Client: The target is a PAAR domain-containing protein from Burkholderiaceae: MRKAVVRHGDPTTTGGLVVAQSSKRFDNGKIVALDGDEATCGDCSGIFKILGTGKGMDEKNRCAVVEQDLVLCPCGKNRVLVGKNPGIFIG

The starting nanobody, numbered sequentially like the target, is: QVQLVESGGGLVQPGGSLRLSCAASRSISSFLEVGWYRQAPGKERESVASHFDNGKTRYADSVKGRFTISRDNAKNTVYLQMNSLKPEDTAVYYCTTHERGALEFSWGQGTQVTVSS

Computed backbone of the complex, before any changes:
């Protein structure tokens, strides 16, 4: 099953946004998110790490973040989504 | 949505300092994130500094120790103090915000910073 790779500025299910600043790779002008990058949560205060599960693409042993990956925030319900113009898919 | 207006850019010598301001059209106290991005000619826009609603800050590695983001909620203003400026800091600097519930970042129109001798 193929999943889109998530990028900086992509939304989350609670109204947060992905803040990916560490990858050197871009997808349509947006930095690709890697395991351990962070996202905000619409229901929590602060910024929290994303548990990336995108095996098959990694950068320095950090796999990519793919759609539906969990944001590790107190609500336990915050998951990343893919925004406009995804160009990279894994699976 | 929110209107953002940057100011404080200009021409400065290497090693100099500038303070950028970003005035918001409404209260920023509940915003999830306020921040600064920059874009040099021919390059992708990159995050410079971010300030989150729990007080945590983030900086690009290239500016850590030299730049400081802050906010003044009473004035609805975000600041970027830039010290020890280098030619590679030359870019248009954009103020950004993420208001709770918004589906994307809001952006100002930018202010030019040029570091040249």
């Amino acid at each position: 099953m193929r999943k889109a790779v998530v990028r900086h500025g992509d939304p989350t299910t609670t109204g947060g946004l992905v803040v990916a600043q560490s990858s050197k790779r871009f997808d349509n002008g947006k930095i690709v998110a890697l395991d351990g990058d962070e996202a905000t949560c619409g229901d929590c205060s602060g910024i929290f790490k994303i548990l990336g599960t995108g095996k098959g693409m990694d950068e320095k042993n950090r796999c990519a973040v793919v759609e539906q990956d969990l944001v590790l925030c107190p609500c336990g319900k915050n998951r990343v989504l893919v925004g406009k113009n995804p160009g990279i898919f894994i699976g | 949505q929110v209107q953002l207006v940057e100011s404080g850019g200009g021409l400065v010598q290497p090693g100099g300092s500038l303070r950028l301001s970003c005035a918001a059209s409404r209260s920023i106290s509940s915003f999830l994130e306020v921040g600064w991005y920059r874009q040099a000619p021919g390059k992708e826009r990159e995050s410079v500094a971010s300030h989150f609603d729990n007080g945590k800050t983030r900086y690009a590695d290239s500016v850590k120790g030299r730049f400081t983001i802050s906010r003044d909620n009473a004035k609805n203003t975000v600041y970027l103090q830039m010290n020890s400026l280098k030619p590679e800091d030359t870019a248009v600097y954009y103020c950004t915000t993420h208001e709770r519930g918004a589906l994307e970042f809001s952006w100002g129109q930018g202010t030019q910073v040029t570091v040249s001798s």

Consultant: Every structure and binding outcome here is a computed prediction, with no assay behind it.

Client: What are the nanobody mutations F52→L and R58→E likely to do to binding?

Consultant: Likely diminish it greatly, with no reliable pose left. In the parent, CDR2's F52 rests on target T40 and I47, and R58 forms a salt bridge with target E38. Leucine offers less surface and glutamate would face a like charge, so either could be responsible.

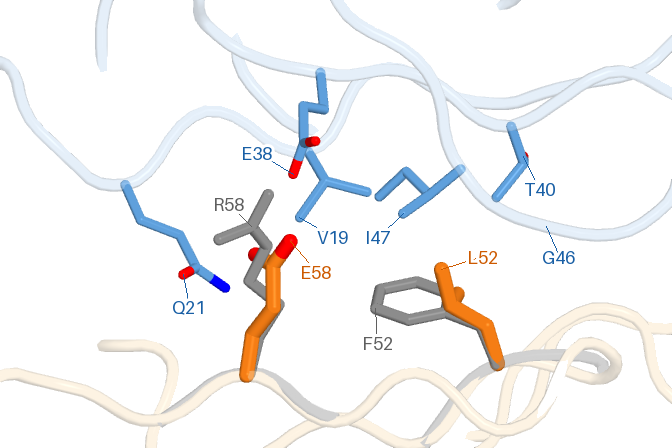
R58→E and F52→L overlaid on the parent's pose near target E38, T40 and I47, with old side chains gray, new ones orange and target residues blue. The close-ups each come from a single predicted structure, whose polar contacts are dashed; a bond that most other predictions lack is treated as absent in the text.

Client: Is the F52→V, R100→T mutant a stronger binder?

Consultant: No, it's predicted to be far weaker, with no convincing placement. Valine removes the ring, and threonine probably can't reach the backbone of target G42, which CDR3's R100 hydrogen-bonds.

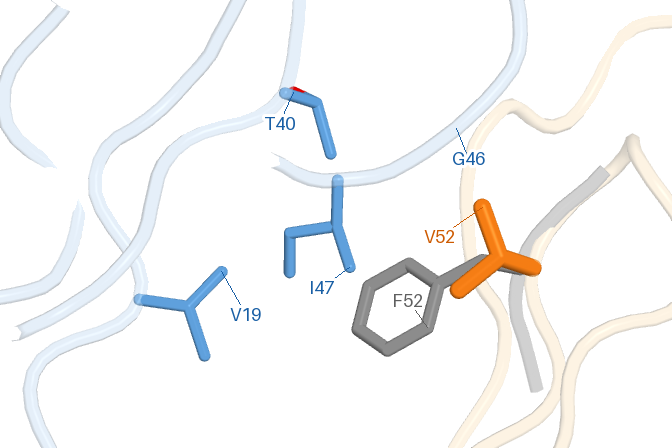
F52→V beside target T40 and I47.

Client: Any binding penalty from V34→I with H98→L?

Consultant: Yes, a large predicted penalty, and the pose becomes uncertain. CDR1's V34 has no steady target contact, but CDR3's H98 lies against target G16 and L17 and hydrogen-bonds the G15 backbone. Leucine's side chain can't make that bond.

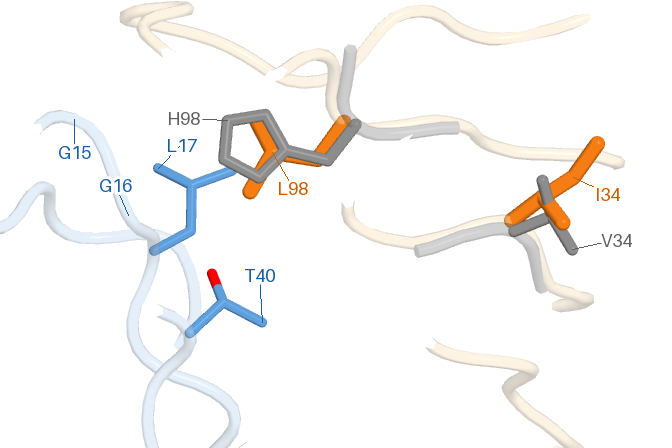
H98→L and V34→I overlaid on the parent's pose near target G15, G16 and L17.

Client: I'd be much obliged if you could tell me whether L32→I with F105→R improves affinity.

Consultant: Yes, predicted affinity improves greatly, and this becomes the parent. In CDR1, I32 settles on target T40, which leucine only grazed. In CDR3, R105 keeps phenylalanine's contact with target L17 but gives up H8 and G9. The binder's S47 also stops packing on target Q21, and its D53 and H98 lose hydrogen bonds to target S45 and G15. A snugger I32 may help, but the contacts don't explain so large a gain.

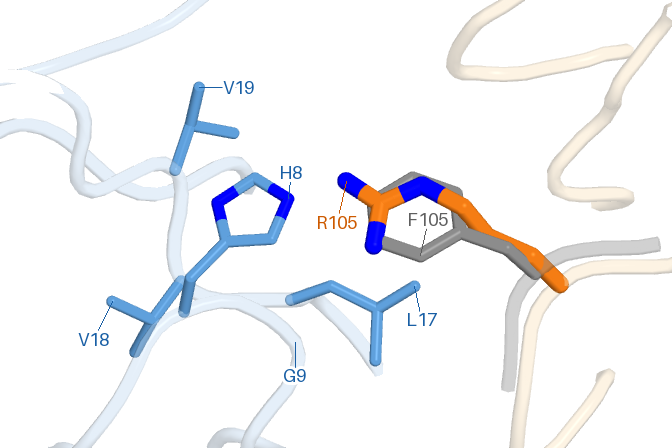
F105→R near target H8, G9 and L17.

Client: What are F52→Y, N54→L and R100→S likely to do to binding?

Consultant: Likely diminish it sharply, leaving no dependable pose. The parent's F52 covers target V19, T40 and I47, its N54 sits against target S45 and G46, and its R100 bonds to target G42. All three change, so none can be singled out.

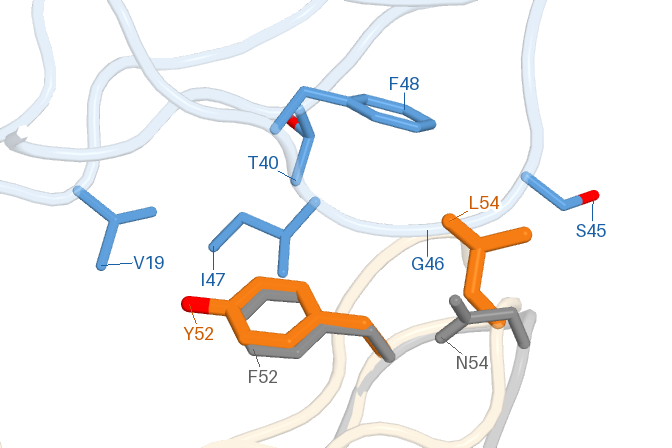
F52→Y and N54→L overlaid on the parent's pose near target T40, S45, G46 and I47.

Client: Is the L103→I, R105→N mutant a stronger binder?

Consultant: No, it's modelled as weaker, even though R100 gains a hydrogen bond to the target's C41 backbone. CDR3 position 103 only brushes target L17 either way, while N105 largely loses arginine's packing there, perhaps because it is too short.

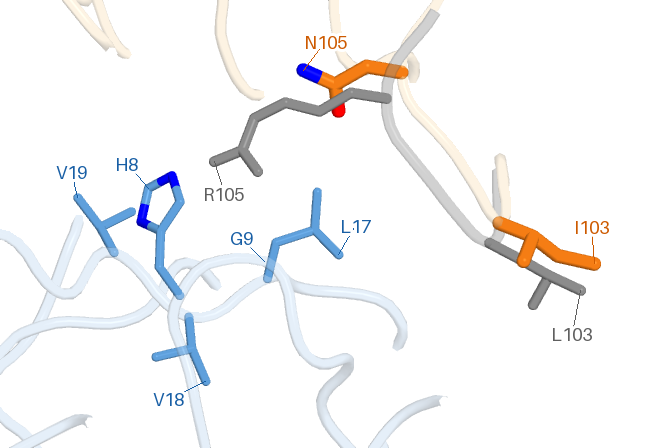
R105→N and L103→I near target L17.

Client: Any binding penalty from N54→Y with R100→H?

Consultant: Yes, a heavy one is predicted, with no trustworthy pose. Tyrosine may crowd target S45 and G46, where asparagine fits, and histidine may fall short of the target's G42 backbone.

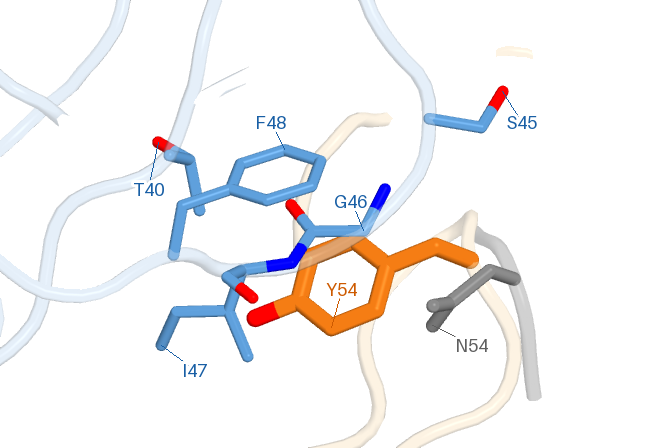
N54→Y overlaid on the parent's pose near target S45 and G46.

Client: Could you tell me whether D53→L with H98→L improves affinity?

Consultant: No, predicted affinity plunges and the placement is unclear. CDR2's D53 touches target S45 and hydrogen-bonds the G46 backbone, a polar job unsuited to leucine. H98 packs against target G16 and L17, and its replacement may also cost something.

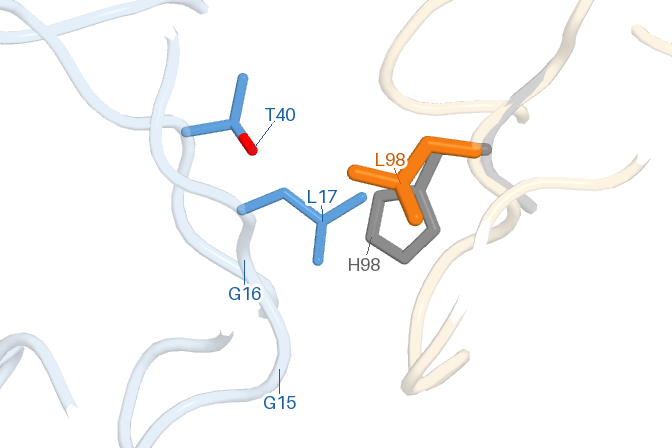
H98→L overlaid on the parent's pose near target G16 and L17.

Client: What are F52→L and R58→K likely to do to binding?

Consultant: Likely diminish it severely, with no settled pose. Lysine keeps the charge that pairs with target E38, but not arginine's reach or forked tip. Alternatively, leucine may cover target V19, T40 and I47 too poorly.

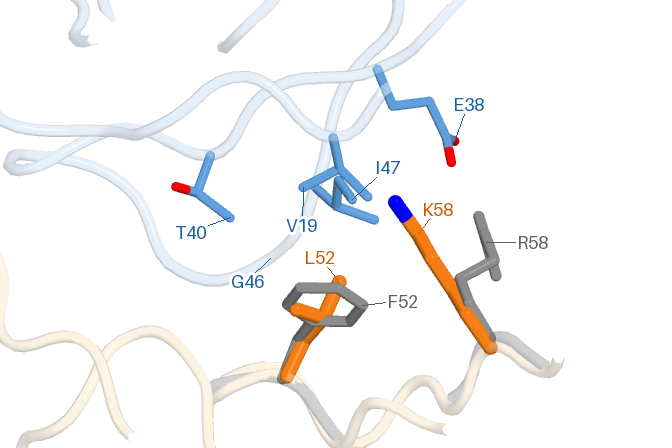
F52→L and R58→K overlaid on the parent's pose near target E38, T40 and I47.

Client: Is the N54→Q, H98→Y, E104→A mutant a stronger binder?

Consultant: No, it's expected to be much weaker, and can't be placed reliably. CDR3's E104 merely skims target L17. The other two mutations enlarge side chains lying against target G46 and G16, where room may be limited.

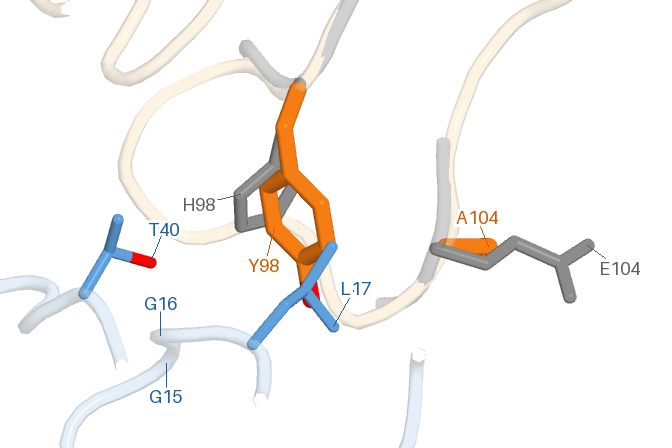
H98→Y and E104→A overlaid on the parent's pose near target G16 and L17.

Client: Any binding penalty from I32→Y, F52→D and L103→Y?

Consultant: Yes, a steep computed penalty, without a credible pose. Aspartate puts a charge against the target's nonpolar V19 and I47, which is probably costly. The tyrosines also add bulk near target T40 and L17.

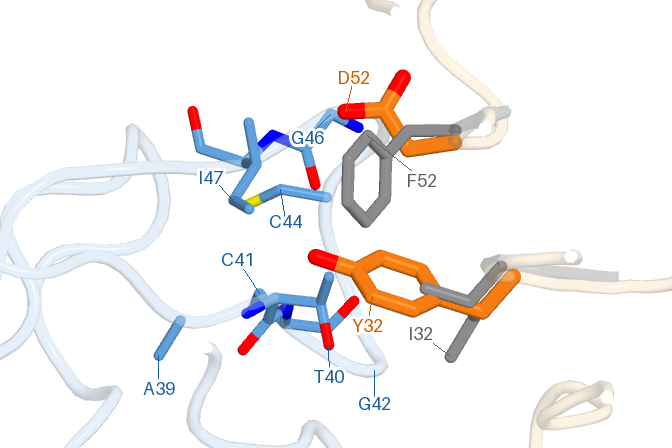
I32→Y and F52→D overlaid on the parent's pose near target T40 and I47.

Client: I'd be obliged to know whether F52→Y, T57→K and E104→D improve affinity.

Consultant: Yes, predicted affinity improves, making this the parent. Y52 keeps a ring on target T40 and I47, though it leaves V19. Position 57 in CDR2 has no steady contact before or after, and 104 still only grazes target L17. Elsewhere, the binder's K56 forms a salt bridge with target E38, and R100 adds a bond to the target's C41 backbone. Those may explain the gain. Since tyrosine is tolerated here, its earlier setback plausibly came from N54→L or R100→S.

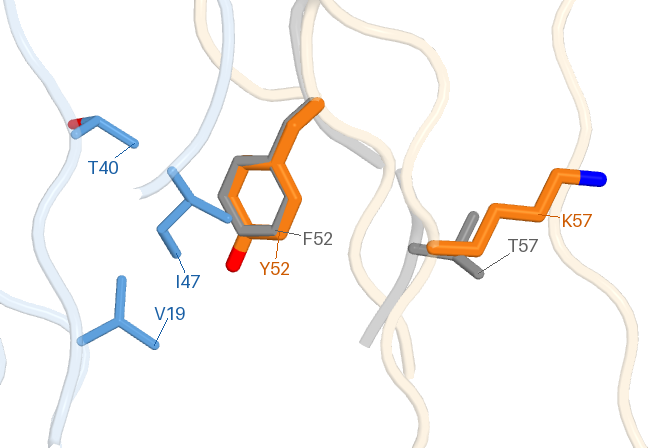
F52→Y and T57→K near target V19, T40 and I47.

Client: What are Y52→T and D53→N likely to do to binding?

Consultant: Likely diminish it drastically, with the pose in doubt. Threonine takes away the ring over target T40 and I47. Asparagine keeps aspartate's shape but drops its charge, possibly weakening the bond to the target's G46 backbone.

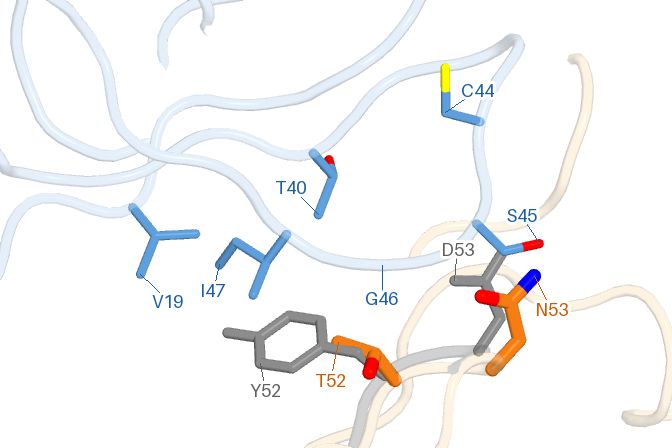
Y52→T and D53→N overlaid on the parent's pose near target T40, S45, G46 and I47.

Client: Is the Y52→F, D53→S, L103→P mutant a stronger binder?

Consultant: No, it's predicted to be far weaker and finds no clear pose. Earlier parents accommodate F52, so suspicion falls on the others. Serine may miss target G46, and proline may distort CDR3.

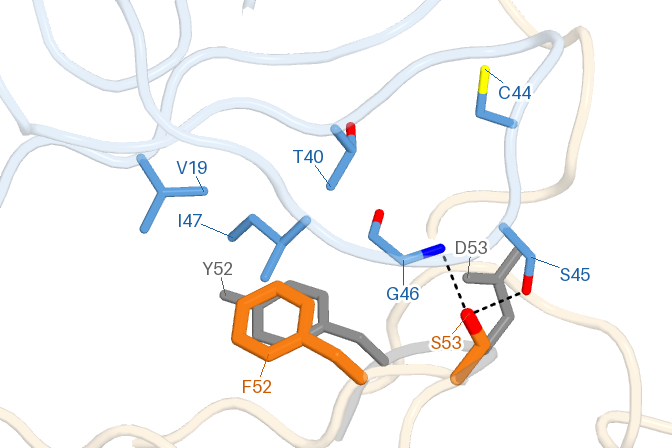
Y52→F and D53→S near target T40, S45, G46 and I47.

Client: Any binding penalty from K56→Y with R105→L?

Consultant: Yes, a penalty is predicted. In CDR2, Y56 still touches target I47 but loses the salt bridge to E38, while L105 stays on target L17. The binder's R58 gains contact with target V19, and H98 regains its bond to target G15. Losing two positive charges may outweigh those gains.

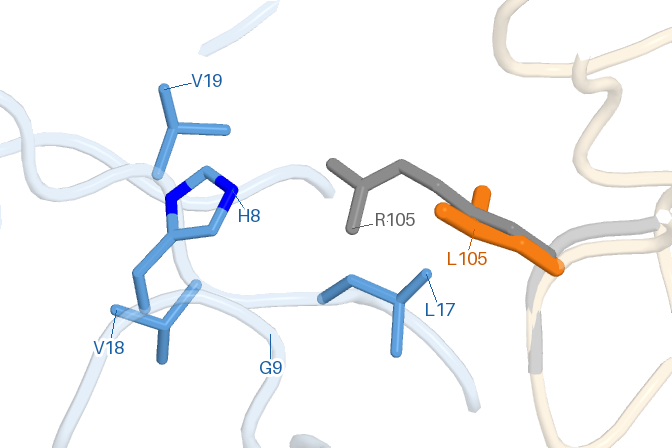
R105→L near target L17.

Client: Would you tell me whether N54→V with R100→K improves affinity?

Consultant: No, computed affinity drops steeply, and no pose is convincing. R100 bonds to the backbone of both target C41 and G42, which lysine's single amino group may not manage. Branched valine may also sit badly against target S45 and G46.

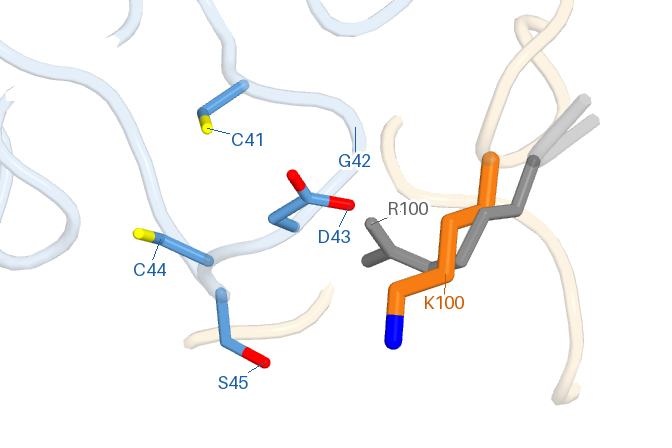
R100→K overlaid on the parent's pose near target C41 and G42.

Client: What are E99→R and L103→D likely to do to binding?

Consultant: Likely enhance it, so both are kept. CDR3 position 99 has no steady target contact either way, 103 still only brushes target L17, and K56 loses its salt bridge to target E38. The contacts don't account for the gain, though a change in the loop's preferred shape might.

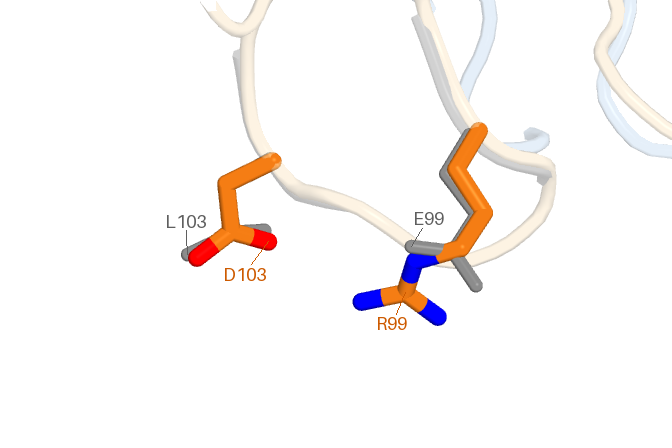
L103→D and E99→R, with no target residue close enough to be drawn.

Client: Which design is best overall?

Consultant: That last mutant, with a confidently modelled interface and far better predicted binding than the start. It carries L32→I, F52→Y, T57→K, E99→R, L103→D, E104→D and F105→R: QVQLVESGGGLVQPGGSLRLSCAASRSISSFIEVGWYRQAPGKERESVASHYDNGKKRYADSVKGRFTISRDNAKNTVYLQMNSLKPEDTAVYYCTTHRRGADDRSWGQGTQVTVSS

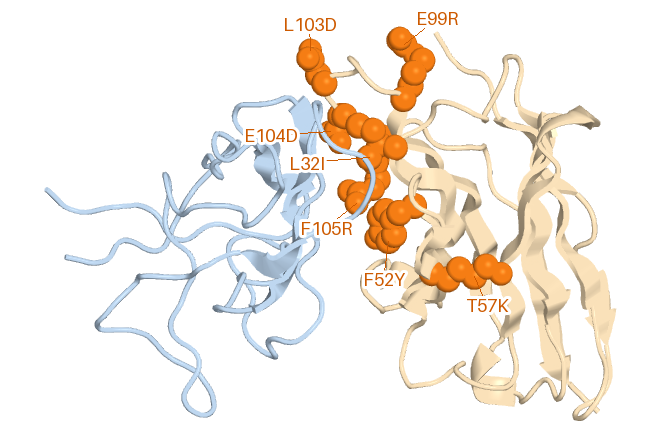
The final complex, with the target pale blue, the binder pale orange and side chains that differ from the start as orange spheres.

Client: So what does this target want from a binder?

Consultant: The predictions favor an aromatic ring at binder position 52 over target T40 and I47, with isoleucine at 32 also on T40. They favor compact polar residues, D53 and N54, along the target's S45–G46 loop, and H98 against target G16 and L17. Arginine suits three places: 58 pairs with target E38, 100 bonds to the target's C41 and G42 backbone, and 105 lies along target L17. The framework's Y37 hydrogen-bonds target H8, though no mutant tests it.

Peripheral positions 57, 99, 103 and 104 accept charged residues and look the most open to change. The predictions argue against losing the ring at 52 or replacing D53, N54, R58, H98 or R100, even conservatively. Because the mutations always come in groups, each of these preferences remains an inference.